# Reading a minibinder interface on a MobB domain

The surface this binder covers runs from a loop and a short helix of the target across to neighboring strands, mixing nonpolar side chains with arginines and glutamates. The target is a molybdopterin-guanine dinucleotide biosynthesis protein B (MobB) domain-containing protein from Pyrodictiaceae, and the 66-residue minibinder meets it with two helices. Every structure and effect described here is a computer prediction, with no binding measurements behind it.

Target sequence: MQLVLLAGSGSGVGKTLLGTMLVEELRRRGLRVGVVKHVHHGVDYRVKDTGRYLEAGASRVVAAGPGEYMLVEPAALGFWDAVRLLGEVDVAVVEGFRLHIGEAVSKGGCVVYIDASRAEPLARGRLVEACPGCLGAALEAVLGLLGEGGCSVGEV

Starting binder: MTKEEVEEEFLKQARLFAEGLGVKNIKIKVENGEAKIEMELEDPEAKEAIIRMPHVMWEDWKEEAQ

In silico complex, binder last:
Amino acid sequence: MQLVLLAGSGSGVGKTLLGTMLVEELRRRGLRVGVVKHVHHGVDYRVKDTGRYLEAGASRVVAAGPGEYMLVEPAALGFWDAVRLLGEVDVAVVEGFRLHIGEAVSKGGCVVYIDASRAEPLARGRLVEACPGCLGAALEAVLGLLGEGGCSVGEV
Amino acid sequence: MTKEEVEEEFLKQARLFAEGLGVKNIKIKVENGEAKIEMELEDPEAKEAIIRMPHVMWEDWKEEAQ
Repeated sequence: MQLVLLAGSGSGVGKTLLGTMLVEELRRRGLRVGVVKHVHHGVDYRVKDTGRYLEAGASRVVAAGPGEYMLVEPAALGFWDAVRLLGEVDVAVVEGFRLHIGEAVSKGGCVVYIDASRAEPLARGRLVEACPGCLGAALEAVLGLLGEGGCSVGEV
Repeated sequence: MTKEEVEEEFLKQARLFAEGLGVKNIKIKVENGEAKIEMELEDPEAKEAIIRMPHVMWEDWKEEAQ
């Protein structure tokens, strides 16, 4: 499995945009892609009926749709636990977990850091420094690393 | 987290980052709320690129202190 961690200098710098561009291209290449998104204030569903059941103390909530489902379990997940929950994927794309950049790199993962103050991207081994105006070049750099197997992590 | 715990975890993460990128003999510390990084790397351009990220990481980590 390969891992790419996407972090940035603040909200709105393009983490999700770069992440979705990366997922789309990897899927077009026939790869299995998992996504982990680190959230600080609760997951997006909390303002809906699902959140009301959790506030009432439900141990688990399932929202079942015609072509997808969501399982909500009130539990804290560590960085590697969240990655492991993706199951068998070729590439794990992690949006956030900025406090775990060292662990990700140490295990062989790649990091893209999107800095609003940069004008041009810079790649140095498994680190890609990007900018909101250069996400296309950052994507090419990351795809190059992935194509070489350069973001391979051990068993997690 | 206490300030001491935050500094300790930051130093651990920053060392793992630099060593994961092949940096040798890295010395990282926090003084007066600022990260100070010294490392041995023959390529000055590479050194500058690698030093910036631990400073960025410290800005993120210090927000965890109470």

All mutations are in the binder. Each design is made from the running best, initially the starting binder, and compared with it.

## 1. A49K and M53P

The pair A49K and M53P ranks far worse, and no reliable complex emerges. In the binder's second helix, Ala49 grazes target Leu122 and Glu129, while Met53 rests on target Tyr113 and Leu127. Proline may remove that packing and distort the helix, though the lysine could also contribute.

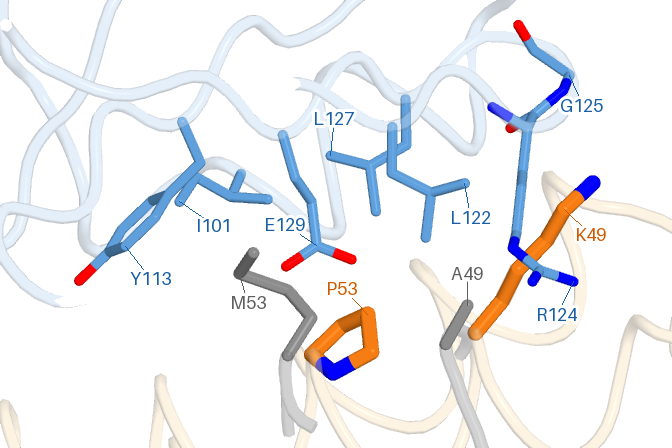
A49K and M53P near target Tyr113, Leu122, Leu127 and Glu129, with old side chains gray, new ones orange and target residues blue. The close-ups each come from a single predicted structure, whose polar contacts are dashed; a bond that most other predictions lack is treated as absent in the text.

## 2. L16E and L21I

With L16E and L21I, the binder is predicted to bind worse. Glu16, in the first helix, keeps leucine's contacts with target Gly102, Glu103 and Ser106, but brings negative charge toward Glu103. Ile21 only brushes target Val105 and Arg126, where leucine packs. Either change could be responsible.

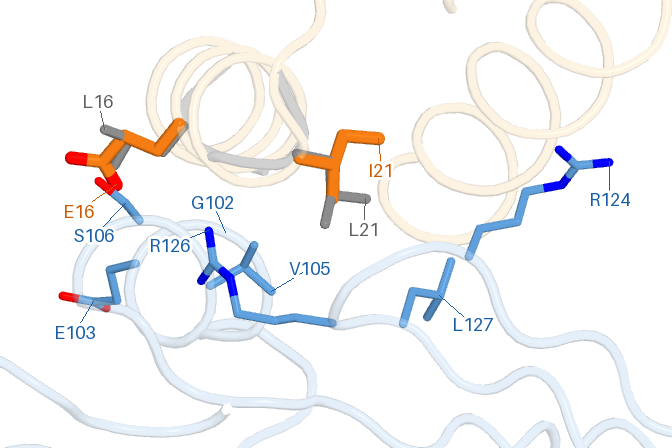
L16E and L21I beside target Glu103, Val105, Ser106 and Arg126.

## 3. D60F

D60F ranks far better and becomes the running best. In the second helix, Asp60 forms a salt bridge with target Arg98. Phe60 gives that up, lying against both Arg98 and target Tyr113. An aromatic ring covering these side chains appears to be worth more than the charge pair.

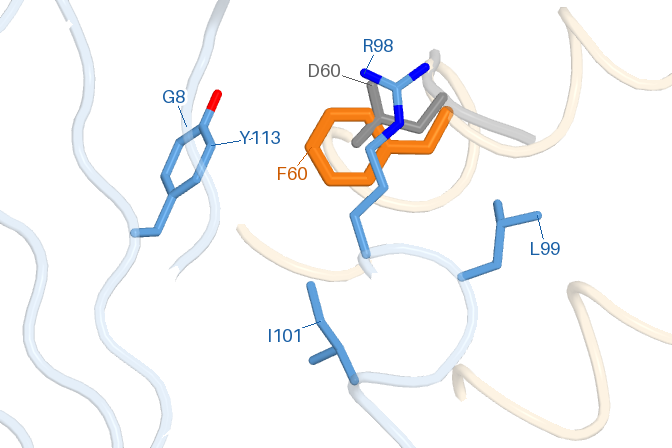
D60F with target Arg98, Ile101 and Tyr113.

## 4. L21V

L21V ranks about the same and is not kept. The shorter valine makes only light contact with target Val105 and Arg126, suggesting that leucine's closer fit there is dispensable.

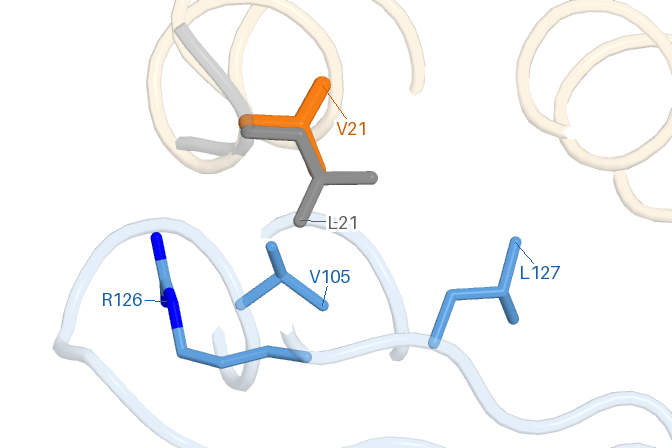
L21V near target Val105, Arg126 and Leu127.

## 5. Q13L

Q13L is computed to be highly unfavorable, leaving the binder's placement uncertain. Gln13, in the first helix, hydrogen bonds to the target backbone at Gly102 and Glu103, and to the Glu103 side chain. Leucine cannot make these bonds, which probably help position the binder.

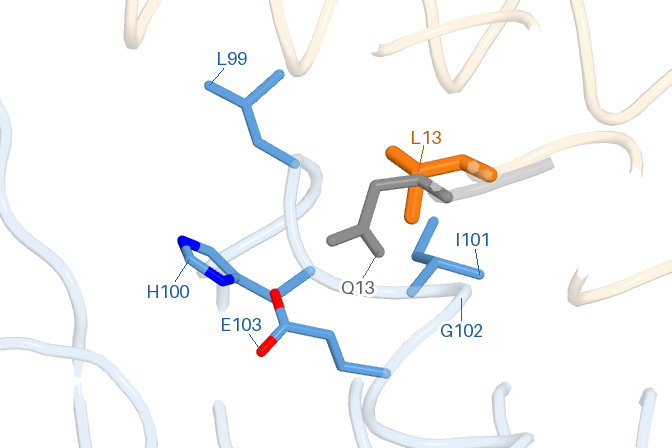
Q13L, laid onto the running best's pose, beside target Gly102 and Glu103.

## 6. Q13E

Q13E also ranks far worse, without a dependable binding mode. Glutamate has nearly glutamine's shape, but loses the amide's hydrogen bond donor and puts negative charge beside target Glu103. Both substitutions point to a need for the neutral amide.

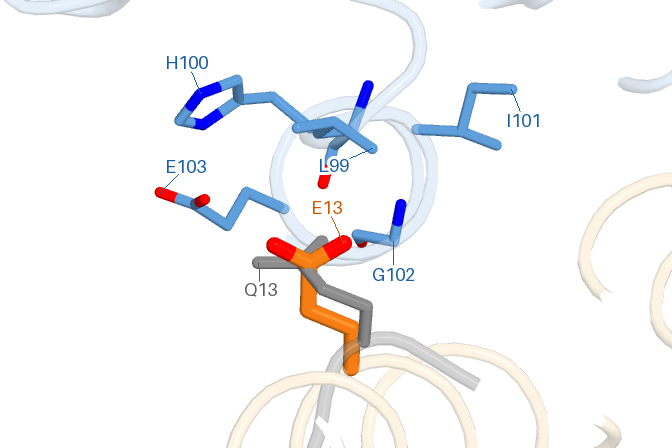
Q13E, overlaid on the running best's pose, near target Gly102 and Glu103.

## 7. F17E and E45R

Combining F17E with E45R is predicted to make binding much worse, and no convincing pose is found. The binder's Phe17 covers target Ile101 and Val105, a poor setting for a charge. Its Glu45 pairs with target Arg124, which arginine would be expected to repel.

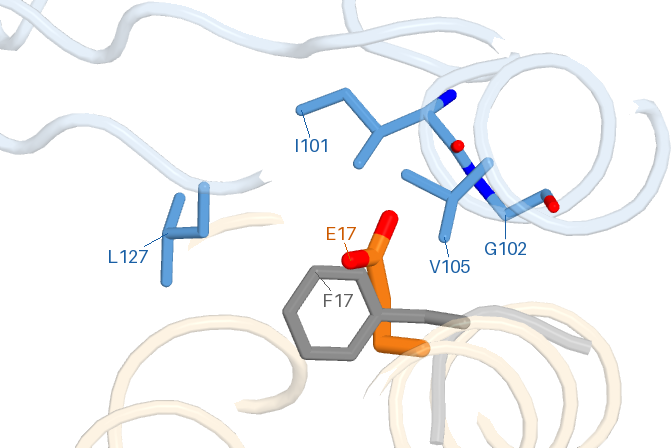
F17E, placed on the running best's pose, by target Ile101, Val105 and Leu127.

## 8. I26L and W61F

I26L with W61F ranks better, and both are carried forward. Binder position 26 lies in a loop and has no lasting target contact with either side chain. Phe61 rests on target Leu99, as tryptophan does, while the binder's Gln13 gains packing against target Leu99 and His100. The smaller ring may allow closer seating, but the two mutations' effects cannot be separated.

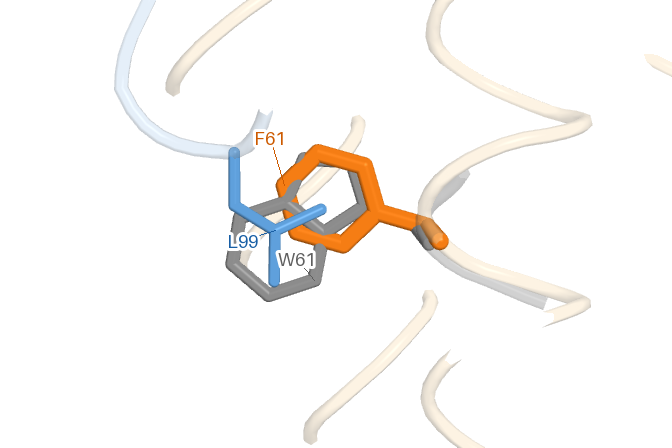
W61F against target Leu99.

## 9. F17H and E64L

The design carrying F17H and E64L ranks far worse. His17 keeps target Val105 but loses Ile101, whereas Leu64 touches target Leu99 just as glutamate does. A smaller, polar ring on the nonpolar patch is a plausible cause, though removing the charge at 64 may matter too.

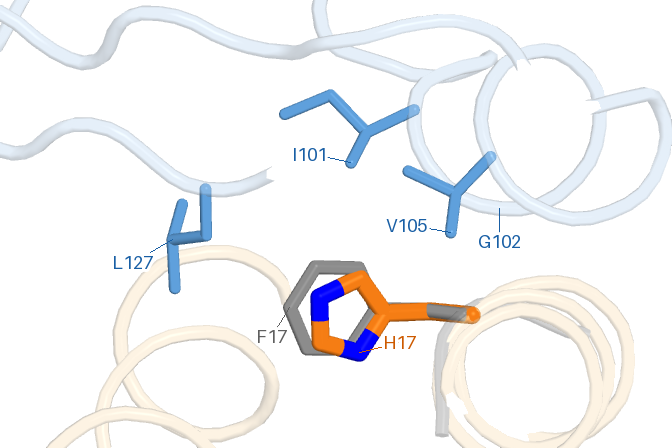
F17H near target Ile101, Val105 and Leu127.

## 10. M53V and M57V

Together, M53V and M57V are computed to be strongly unfavorable. Val53 still reaches target Tyr113 and Leu127, but Val57 only skims target Ile101, where methionine packs. The binder's Phe60 also loses Ile101 and Tyr113. Short, branched valines probably fill this space poorly, and they suit helices less well than methionine.

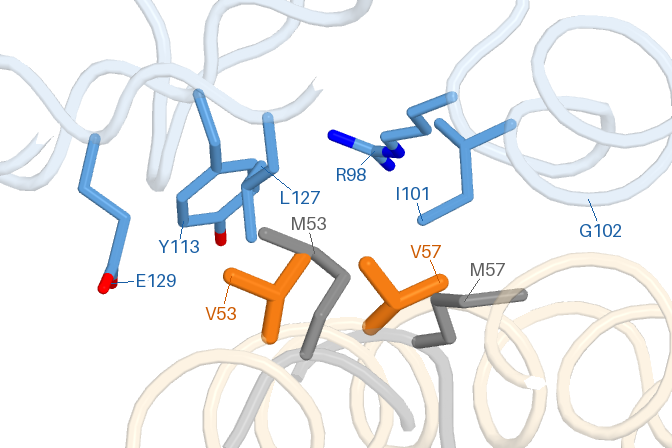
M53V and M57V with target Ile101, Tyr113 and Leu127.

## 11. F17I and R52H

F17I plus R52H is predicted to bind far worse. Ile17 retains target Ile101 and Val105, though without a broad, flat ring. His52 replaces arginine's salt bridge to target Glu129 with a hydrogen bond. Both interactions may be weaker despite keeping their partners.

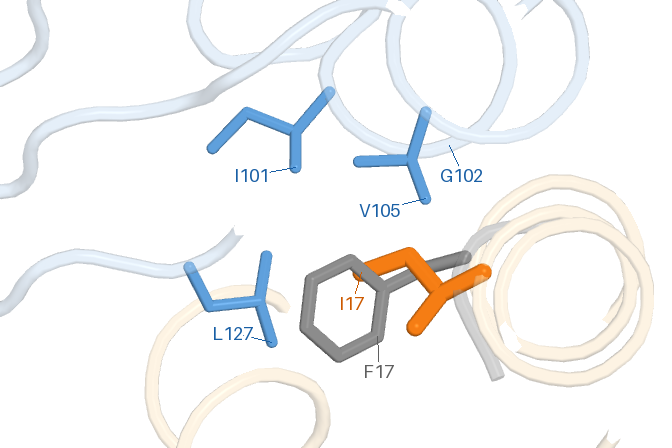
F17I beside target Ile101 and Val105.

## 12. F17I and F60W

Pairing F17I with F60W ranks far worse as well. Here Ile17 touches target Ile101 and Gly102 but loses Val105. Trp60 keeps phenylalanine's partners, target Arg98, Ile101 and Tyr113. The recurrence of F17I casts suspicion on it, although tryptophan's bulk is not cleared.

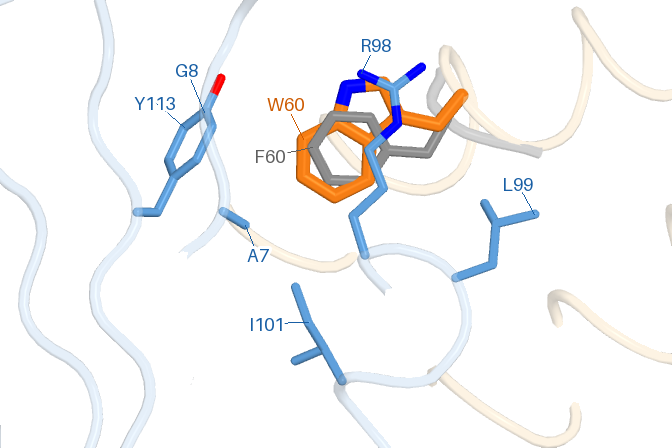
F60W among target Arg98, Ile101 and Tyr113.

## 13. R52E and F61M

The mutations R52E and F61M are computed to be unfavorable. Glu52 loses the bridge to target Glu129 and sits near like charges on both Glu129 and target Asp115. Met61 maintains contact with target Leu99. Repulsion is the more apparent explanation, but the lost ring could add to it.

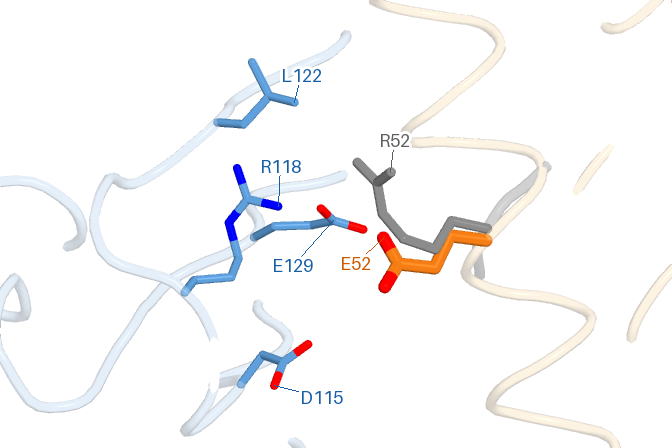
R52E near target Asp115, Arg118 and Glu129.

## 14. I50L and R52K

I50L with R52K leaves predicted binding essentially unchanged, so the running best stands. Leu50, like isoleucine, only grazes target Leu127. Lys52 bridges to target Asp115 and Glu129 while remaining near the positive Arg118. Either positive side chain seems acceptable at 52.

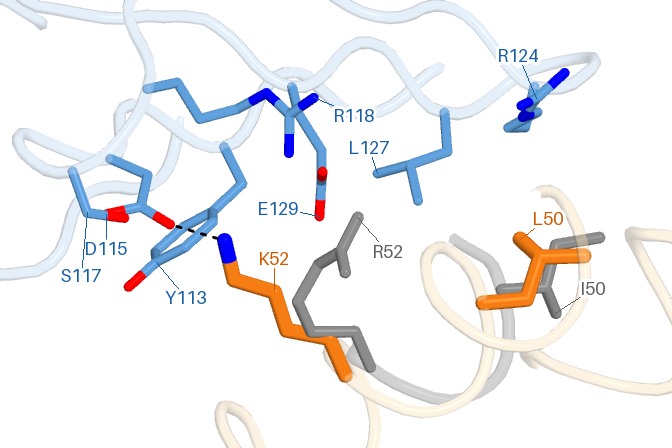
R52K and I50L with target Asp115, Arg118, Leu127 and Glu129.

## 15. A49F and I50V

A49F and I50V together rank worse. In the running best, Ala49 sits against target Leu122 and Arg124. Phe49 keeps Arg124 but trades Leu122 for Leu127 and Glu129, while Val50 loses isoleucine's light touch on Leu127. The large ring may crowd a spot that alanine fits.

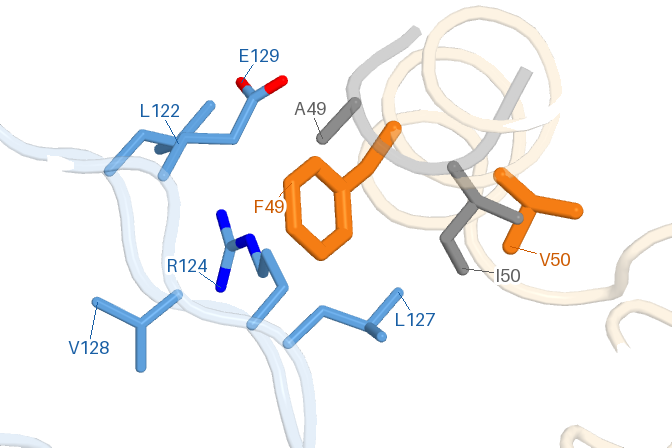
A49F and I50V by target Leu122, Arg124, Leu127 and Glu129.

## 16. L16Q and F60D

Introducing L16Q and F60D is predicted to worsen binding. Gln16 preserves leucine's contacts. Asp60 restores the salt bridge to target Arg98 and hydrogen bonds to target Tyr113, but loses phenylalanine's contact with Ile101. This agrees with design 3 in favoring the ring, although L16Q may share the cost.

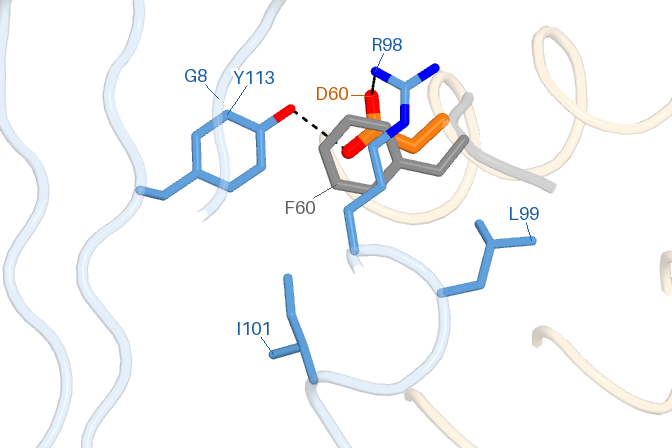
F60D beside target Arg98, Ile101 and Tyr113.

## 17. L16V and E45R

The combination of L16V and E45R ranks far worse. Val16 touches target Gly102 and Ser106 but no longer Glu103. Arg45 turns the salt bridge with target Arg124 into a meeting of like charges. Reduced packing and repulsion may both contribute.

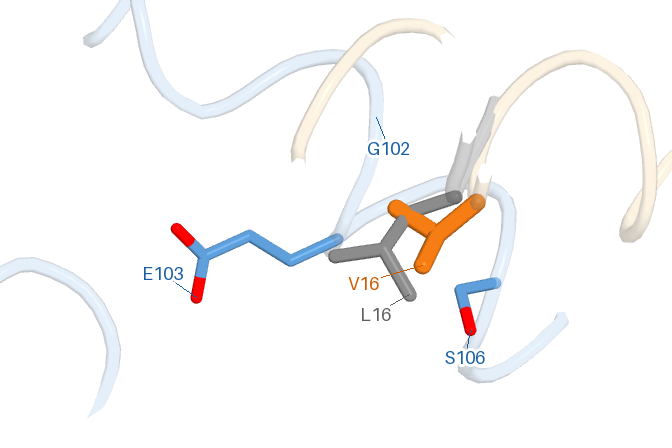
L16V near target Gly102, Glu103 and Ser106.

## 18. V23A and P54L

V23A with P54L is computed to be favorable and becomes the running best. Neither binder position touches the target consistently, before or after, so direct contacts do not explain the gain. Replacing proline may steady the second helix. Elsewhere, the binder's Phe17 regains target Leu127, while its Ala49 loses Arg124.

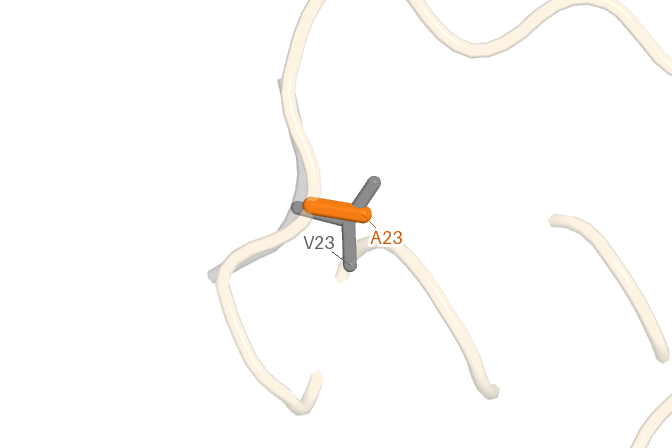
V23A, with no target residue close enough to draw.

## 19. L21W and M53S

With L21W and M53S, the design ranks far worse. Trp21 contacts target Arg124 and Leu127 in place of Val105 and Arg126, and the binder's Gly20 loses its backbone hydrogen bond to Arg126. Ser53 keeps target Tyr113 but not Leu127. Extra bulk at one position and too little at the other may unsettle the fit.

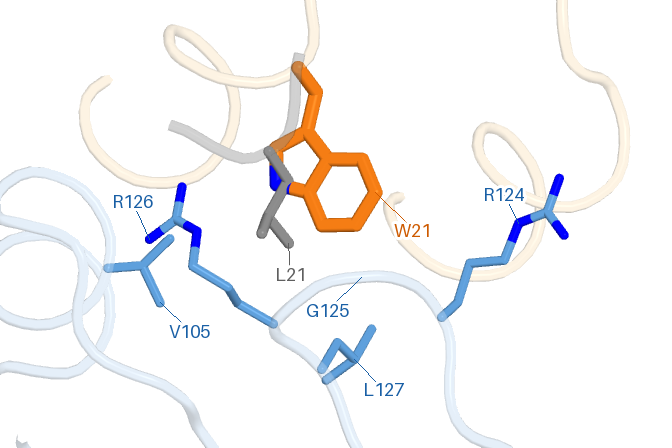
L21W with target Val105, Arg124, Arg126 and Leu127.

## What this target wants

Design 18 is the overall best. It carries V23A, I26L, P54L, D60F and W61F, ranks far better than the starting binder, and has a confidently predicted interface.

Final binder: MTKEEVEEEFLKQARLFAEGLGAKNLKIKVENGEAKIEMELEDPEAKEAIIRMLHVMWEFFKEEAQ

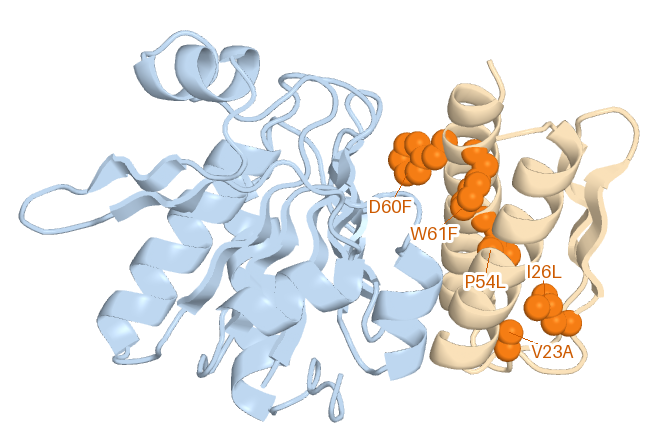
The final complex, with the target pale blue, the binder pale orange and side chains that differ from the start as orange spheres.

The clearest evidence comes from single mutations. The predictions favor glutamine at binder position 13, hydrogen bonding to target Gly102 and Glu103, and phenylalanine at 60, covering target Arg98, Ile101 and Tyr113.

Paired mutations give more tentative guidance. They favor keeping the binder's Phe17, Met53 and Met57 over the patch formed by target Ile101, Val105, Tyr113 and Leu127, with Leu16 alongside and Phe61 on target Leu99. Charges are best complementary: negative at binder position 45 for target Arg124, and positive at 52 for target Glu129. Position 21 accepts leucine or valine.

The predictions argue against replacing Gln13 or Phe17, reversing those charges, shortening the methionines, putting large rings at 21 or 49, and placing proline within the second helix.